The starting design is a 67-residue minibinder that rests a helix and part of a sheet against its target, a helix-turn-helix transcriptional regulator from Enterobacterales.

Starting design: DDTMTYRIYISKKTGKEMVRVTFRSAKHKVTVAGDNLLENFKNEKDMRSKLAGQIRFAVEAVAFVRQ

Target: MKTNYQFYSHDAFLTIGVSSLLDYILSMDISLEPRKLDILLVSNISLLNIDAFCRGLDTKKSYFVIGSSDAWHMLNGLKGLRLEGFIDISKPLNEIKIDLFFMLKGSKSTNATNICPVQTDETILSYREKFVLNCIASGISTSSIAKRLGLSVKTVSSQKRSMMKKLHVYSNQQLIVKARMSNYLNSL

Along the binder's helix, Gln54 hydrogen-bonds to target Asp11, Phe57 sits in a hydrophobic patch, and Phe64 lies against target Tyr24. The binder's strands help cover target Phe13. All structures and outcomes here are computed predictions, with no experiment behind them.

## Variant 1

Binder Asn40 touches target Leu47, and Ile55 touches target Phe13. What does Asn40→Leu + Ile55→Trp do?

Predicted binding is much weaker, and no reliable pose emerges. Tryptophan may be too bulky beside Phe13, though either substitution could be responsible.

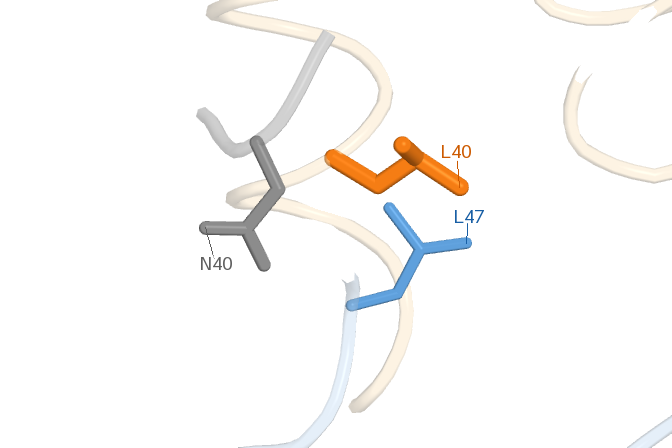
Asn40→Leu near target Leu47, with the old side chain gray, the new one orange and target residues blue. The close-ups each come from a single predicted structure, whose polar contacts are dashed; only those that persist from model to model count as bonds in the text.

## Variant 2

Glu60 grazes target Leu93, while Phe64 meets target Tyr24, Leu93 and Lys97. How does Glu60→Ile + Phe64→Val fare?

It is predicted to be damaging. Ile60 now rests on Leu93, but Val64 loses Tyr24 and Lys97, probably because it lacks the ring's reach.

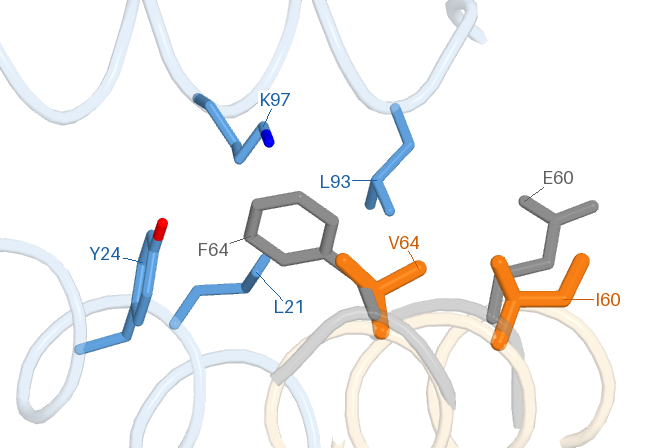
Glu60→Ile + Phe64→Val beside target Tyr24, Leu93 and Lys97.

## Variant 3

What about Ala58→Trp + Phe64→Trp, which enlarges the side chains on target Phe13 and Tyr24, respectively?

The pair is predicted to be strongly deleterious. The binder cannot be placed with confidence, so crowding is only a plausible explanation.

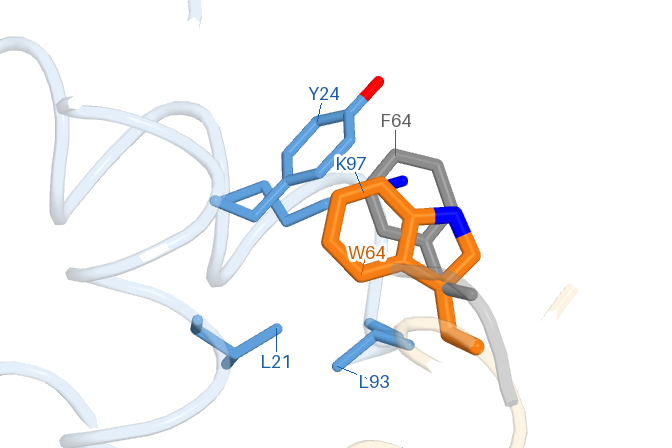
Phe64→Trp beside target Tyr24, Leu93 and Lys97.

## Variant 4

Asn40→Met + Phe64→Tyr changes the loop residue on target Leu47 and adds a hydroxyl to the ring by target Lys97. Does it help?

Predicted binding is weaker. Tyr64 keeps the ring's contacts and hydrogen-bonds to Lys97, but Met40 finds no lasting partner. The loss at the loop may outweigh the new bond.

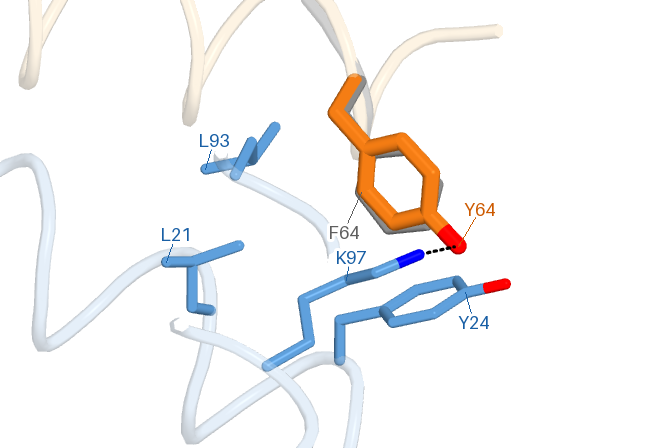
Phe64→Tyr beside target Tyr24, Leu93 and Lys97.

## Variant 5

Gln54 hydrogen-bonds to target Asp11 and Asn44 and, like Ala58, touches target Phe13. What follows from Gln54→Ser + Ala58→Val?

Predicted binding is stronger, and this becomes the running best. Ser54 bonds to target Asp11 and Ser43, Val58 adds target Ile16 and Gly17, and binder Asn36 and Leu51 reach Phe13. Together the substitutions may seat the helix more snugly.

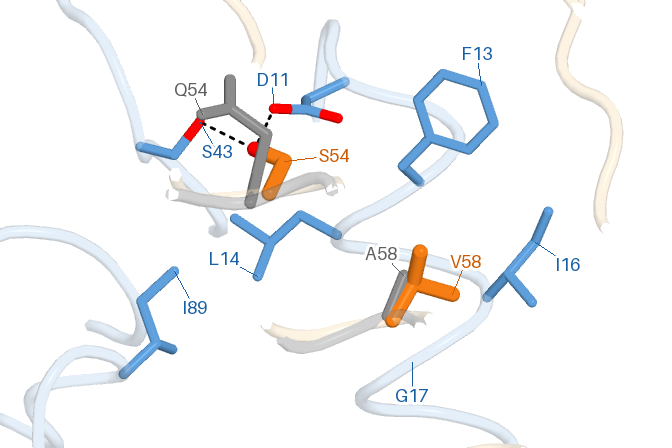
Gln54→Ser + Ala58→Val among target Asp11, Phe13, Ile16, Gly17 and Ser43.

## Variant 6

Lys50 touches target Leu47 and makes a backbone hydrogen bond to target Asn44, while Ser54 bonds to Asp11 and Ser43. How does Lys50→Phe + Ser54→Arg compare?

It is predicted to be severely damaging, leaving no dependable pose. Arginine could pair with an aspartate, but two larger side chains may not fit here.

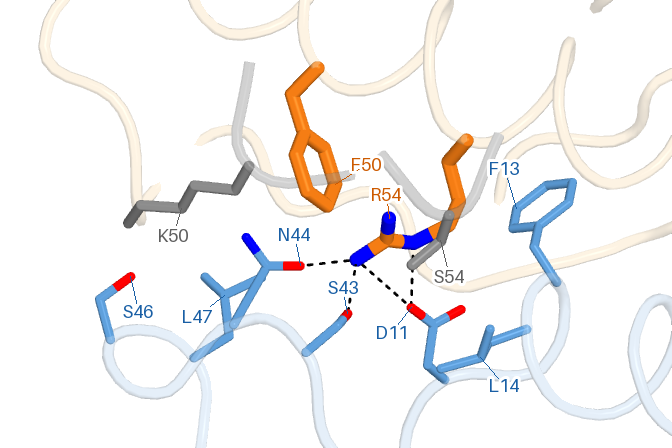
Lys50→Phe + Ser54→Arg near target Asp11, Ser43, Asn44 and Leu47.

## Variant 7

Val19 lies on target Phe13, and Arg56 hydrogen-bonds to the backbone of target Ile89. What happens with Val19→Tyr + Arg56→Gln?

Predicted binding is far weaker. The binder shifts, Tyr19 only brushes target His10, Ala12 and Phe13, and Gln56 has no stable contact. Both poorer packing and the lost bond probably matter.

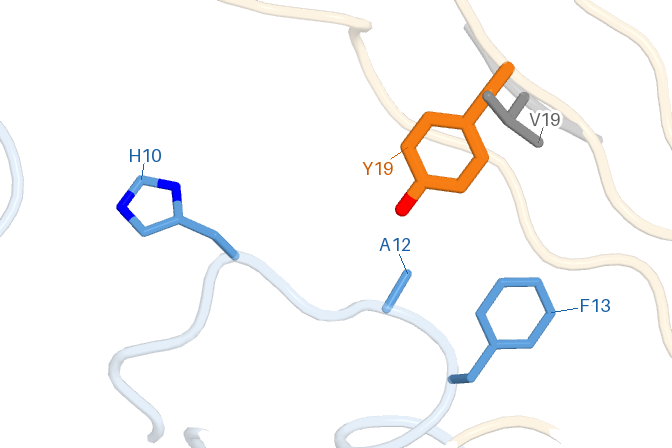
Val19→Tyr near target His10, Ala12 and Phe13, with the old binder overlaid on the new pose.

## Variant 8

Thr5 has no lasting target contact, whereas Val58 touches target Phe13, Ile16 and Gly17. Where does Thr5→Lys + Val58→Ala lead?

It is predicted to be deleterious. Lys5 also stays unengaged, and Ala58 keeps only Phe13. Reduced packing may be the cost in this setting, though the lysine cannot be excluded.

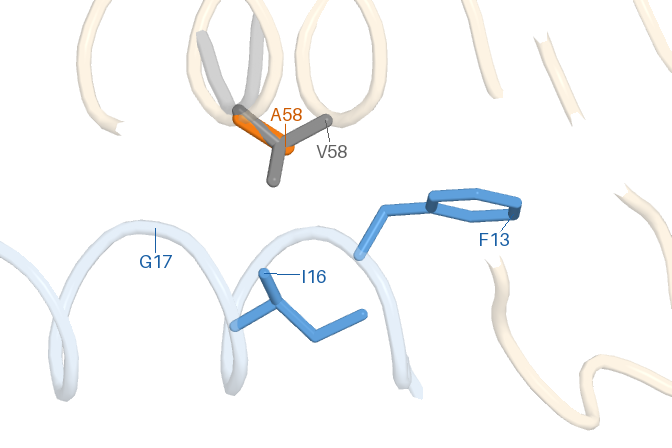
Val58→Ala beside target Phe13, Ile16 and Gly17.

## Variant 9

Phe41 touches target Leu47, and Phe57 nestles among target Leu14, Gly17, Val18, Leu21, Ile89 and Ile96. What does Phe41→Asn + Phe57→Leu bring?

Much weaker binding is predicted. Asn41 lets go of Leu47, and Leu57 merely skims the patch, suggesting that hydrophobicity without the ring's size and shape is insufficient.

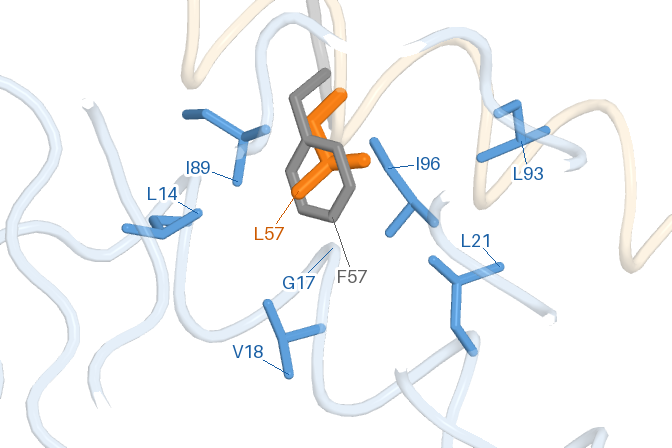
Phe57→Leu among target Leu14, Val18, Leu21, Ile89 and Ile96.

## Variant 10

Ala33 brushes target Phe13 and Ile16, and Gly53 brushes target Ile89. How is Ala33→Ser + Gly53→Asn received?

It is predicted to be neutral and is not carried forward. Both new residues keep the same faint contacts, so these positions probably have room for modest polar groups.

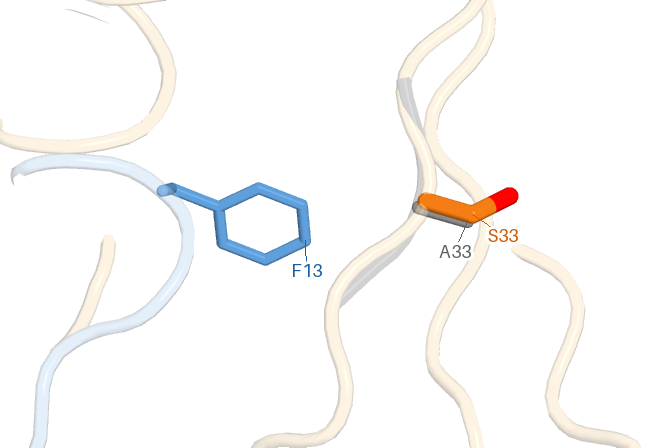
Ala33→Ser beside target Phe13.

## Variant 11

Binder Val21 rests on target Phe13, and Arg56 bonds to target Ile89. What is the effect of Val21→Leu + Arg56→Pro?

Predicted binding weakens. The leucine keeps Phe13, but Pro56 loses the bond, and binder Ile55 and Val58 each give up some packing. Proline, lacking a backbone amide hydrogen, may distort the helix.

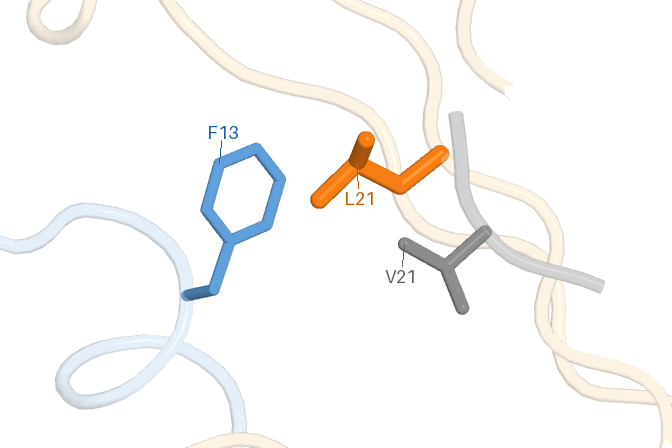
Val21→Leu beside target Phe13.

## Variant 12

Val58 covers target Phe13, Ile16 and Gly17, and Phe64 spans target Tyr24, Leu93 and Lys97. What comes of Val58→Leu + Phe64→Leu?

The pair is predicted to be highly damaging. Leu58 loses Gly17, and Leu64 retains only Leu93, as valine did. An aliphatic side chain seems a poor replacement for that ring.

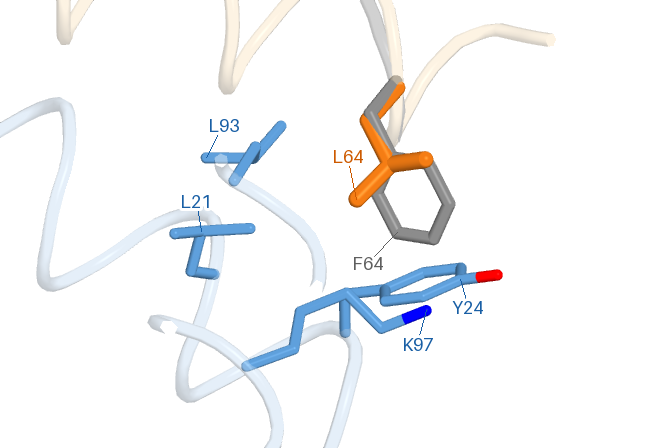
Phe64→Leu beside target Tyr24, Leu93 and Lys97.

## Variant 13

Val32 touches target Phe13, while Lys50 meets target Asn44 and Leu47. Does Val32→Ala + Lys50→Met change things?

It is predicted to be tolerated, and the running best stands. Ala32 still reaches Phe13, and Met50 keeps both partners while adding target Ser46. The bond to Asn44 uses the backbone, so lysine's charge appears dispensable.

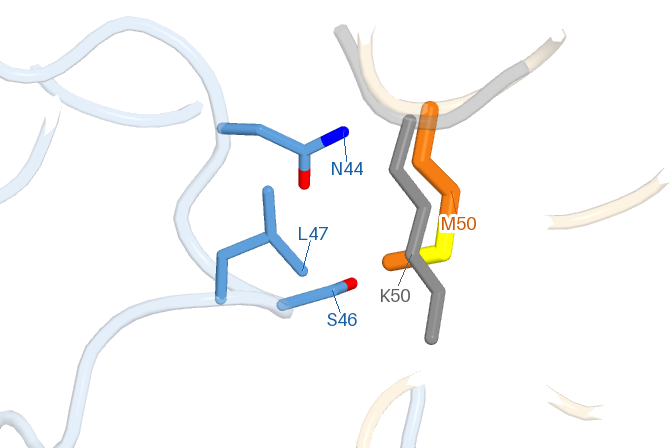
Lys50→Met beside target Asn44, Ser46 and Leu47.

## Variant 14

Thr3 has no stable partner on the target, and Asn36 touches target Phe13. How does Thr3→Ile + Asn36→Phe do?

It is predicted to be advantageous and becomes the running best. Ile3 remains unengaged, while Phe36 spreads over target Asp11, Ala12 and Phe13. That broader packing plausibly outweighs losses elsewhere, including binder Lys50's backbone bond.

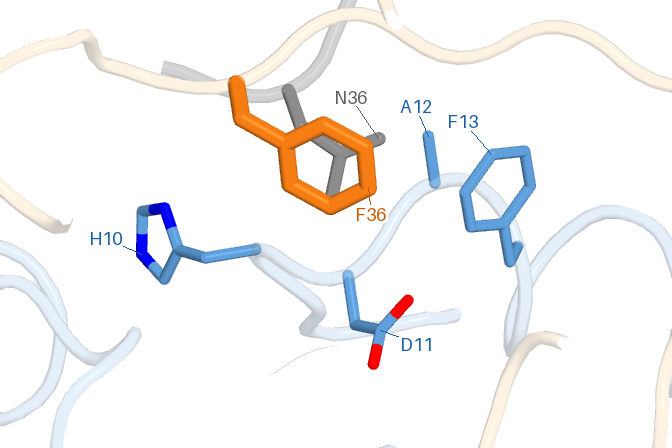
Asn36→Phe beside target His10, Asp11, Ala12 and Phe13.

## Variant 15

Phe57 occupies the hydrophobic patch, with Ala61 nearby on target Gly17 and Leu21. What if Phe57→Thr + Ala61→Leu moves the bulk one helical turn along?

Predicted binding is weaker. Thr57 only grazes target Leu14 and Ile89. Leu61 reaches target Gly17, Val18 and Leu93, but apparently cannot make up for the ring.

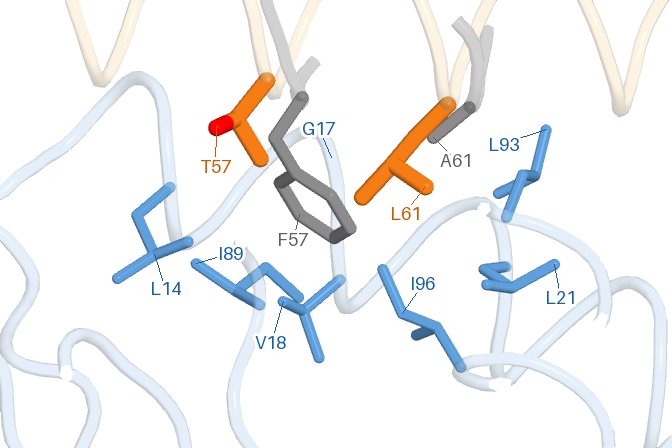
Phe57→Thr + Ala61→Leu among target Leu14, Gly17, Val18, Ile89 and Leu93.

## Variant 16

Ala52 makes no persistent target contact, and Val58 touches target Phe13, Ile16 and Gly17. What should we expect from Ala52→Ser + Val58→Ala?

It is predicted to be beneficial, giving a new running best. Ser52 stays unengaged, Ala58 keeps Phe13 and Ile16, and binder Phe36 and Phe41 move onto target Ile45. Alanine fared worse in variant 8, so its effect may depend on companions such as Phe36 or Ser52.

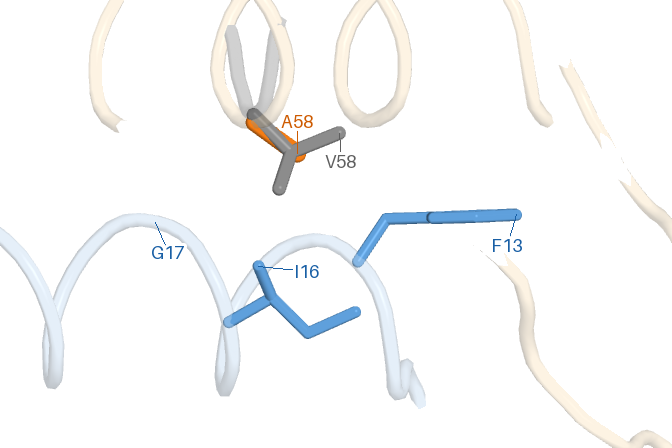
Val58→Ala beside target Phe13, Ile16 and Gly17.

## Variant 17

Ser54 bonds to target Asp11 and touches target Leu14, at the edge of the patch under Phe57. How does Ser54→Arg + Phe57→Leu turn out?

It is predicted to be deleterious. Arg54 forms a salt bridge with Asp11 and a hydrogen bond to target Ser43, but Leu57 holds only target Gly17 and Ile89. The lost packing likely outweighs the polar gains.

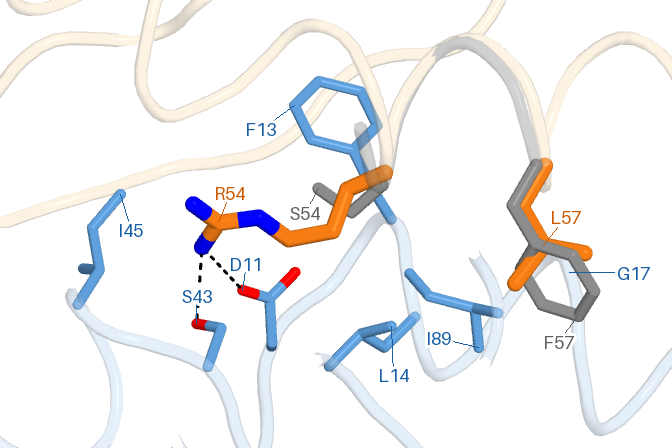
Ser54→Arg + Phe57→Leu among target Asp11, Gly17, Ser43 and Ile89.

## Variant 18

Val32 lies against target Phe13 and Ile16, and Gly53 grazes target Ile89. What does Val32→Asp + Gly53→Pro do?

Predicted binding is far weaker. Asp32 keeps both neighbors, Pro53 has no lasting contact, and binder Phe36 and Phe41 leave target Ile45. A charge against nonpolar side chains and a proline within the helix could each be costly.

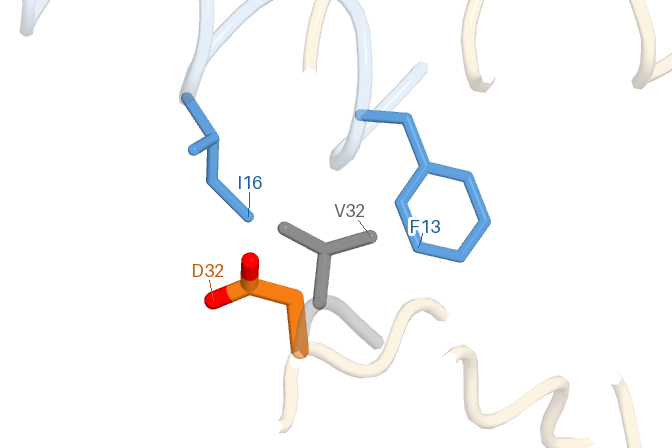
Val32→Asp near target Phe13 and Ile16, with the old binder overlaid on the new pose.

## What the predictions favor

The best design is variant 16, with far stronger predicted binding than the start. It carries Thr3→Ile + Asn36→Phe + Ala52→Ser + Gln54→Ser, and position 58 has returned to alanine.

Final design: DDIMTYRIYISKKTGKEMVRVTFRSAKHKVTVAGDFLLENFKNEKDMRSKLSGSIRFAVEAVAFVRQ

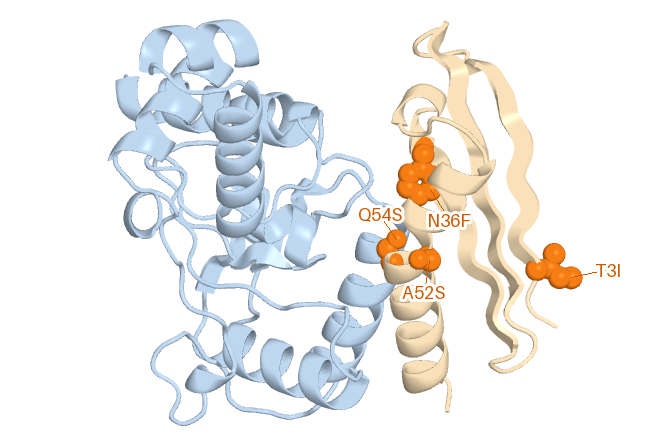
The final complex, with the target pale blue, the binder pale orange and side chains that differ from the start as orange spheres.

Because substitutions come in pairs, preferences at single positions are inferences. The predictions favor phenylalanine at binder position 57, filling the patch around target Leu14, Val18 and Ile89, and at 64, spanning target Tyr24, Leu93 and Lys97. They also favor a nonpolar collar around target Phe13, built from binder Val21, Val32, Phe36, Leu51 and Ile55, with a small alanine or valine at 58. Serine at 54 suits target Asp11, and arginine at 56 can reach the backbone of target Ile89.

They disfavor aliphatic or small polar replacements for the rings at 57 and 64, bulky side chains at 19, 55 or 58, a negative charge at 32, and proline within the binding helix.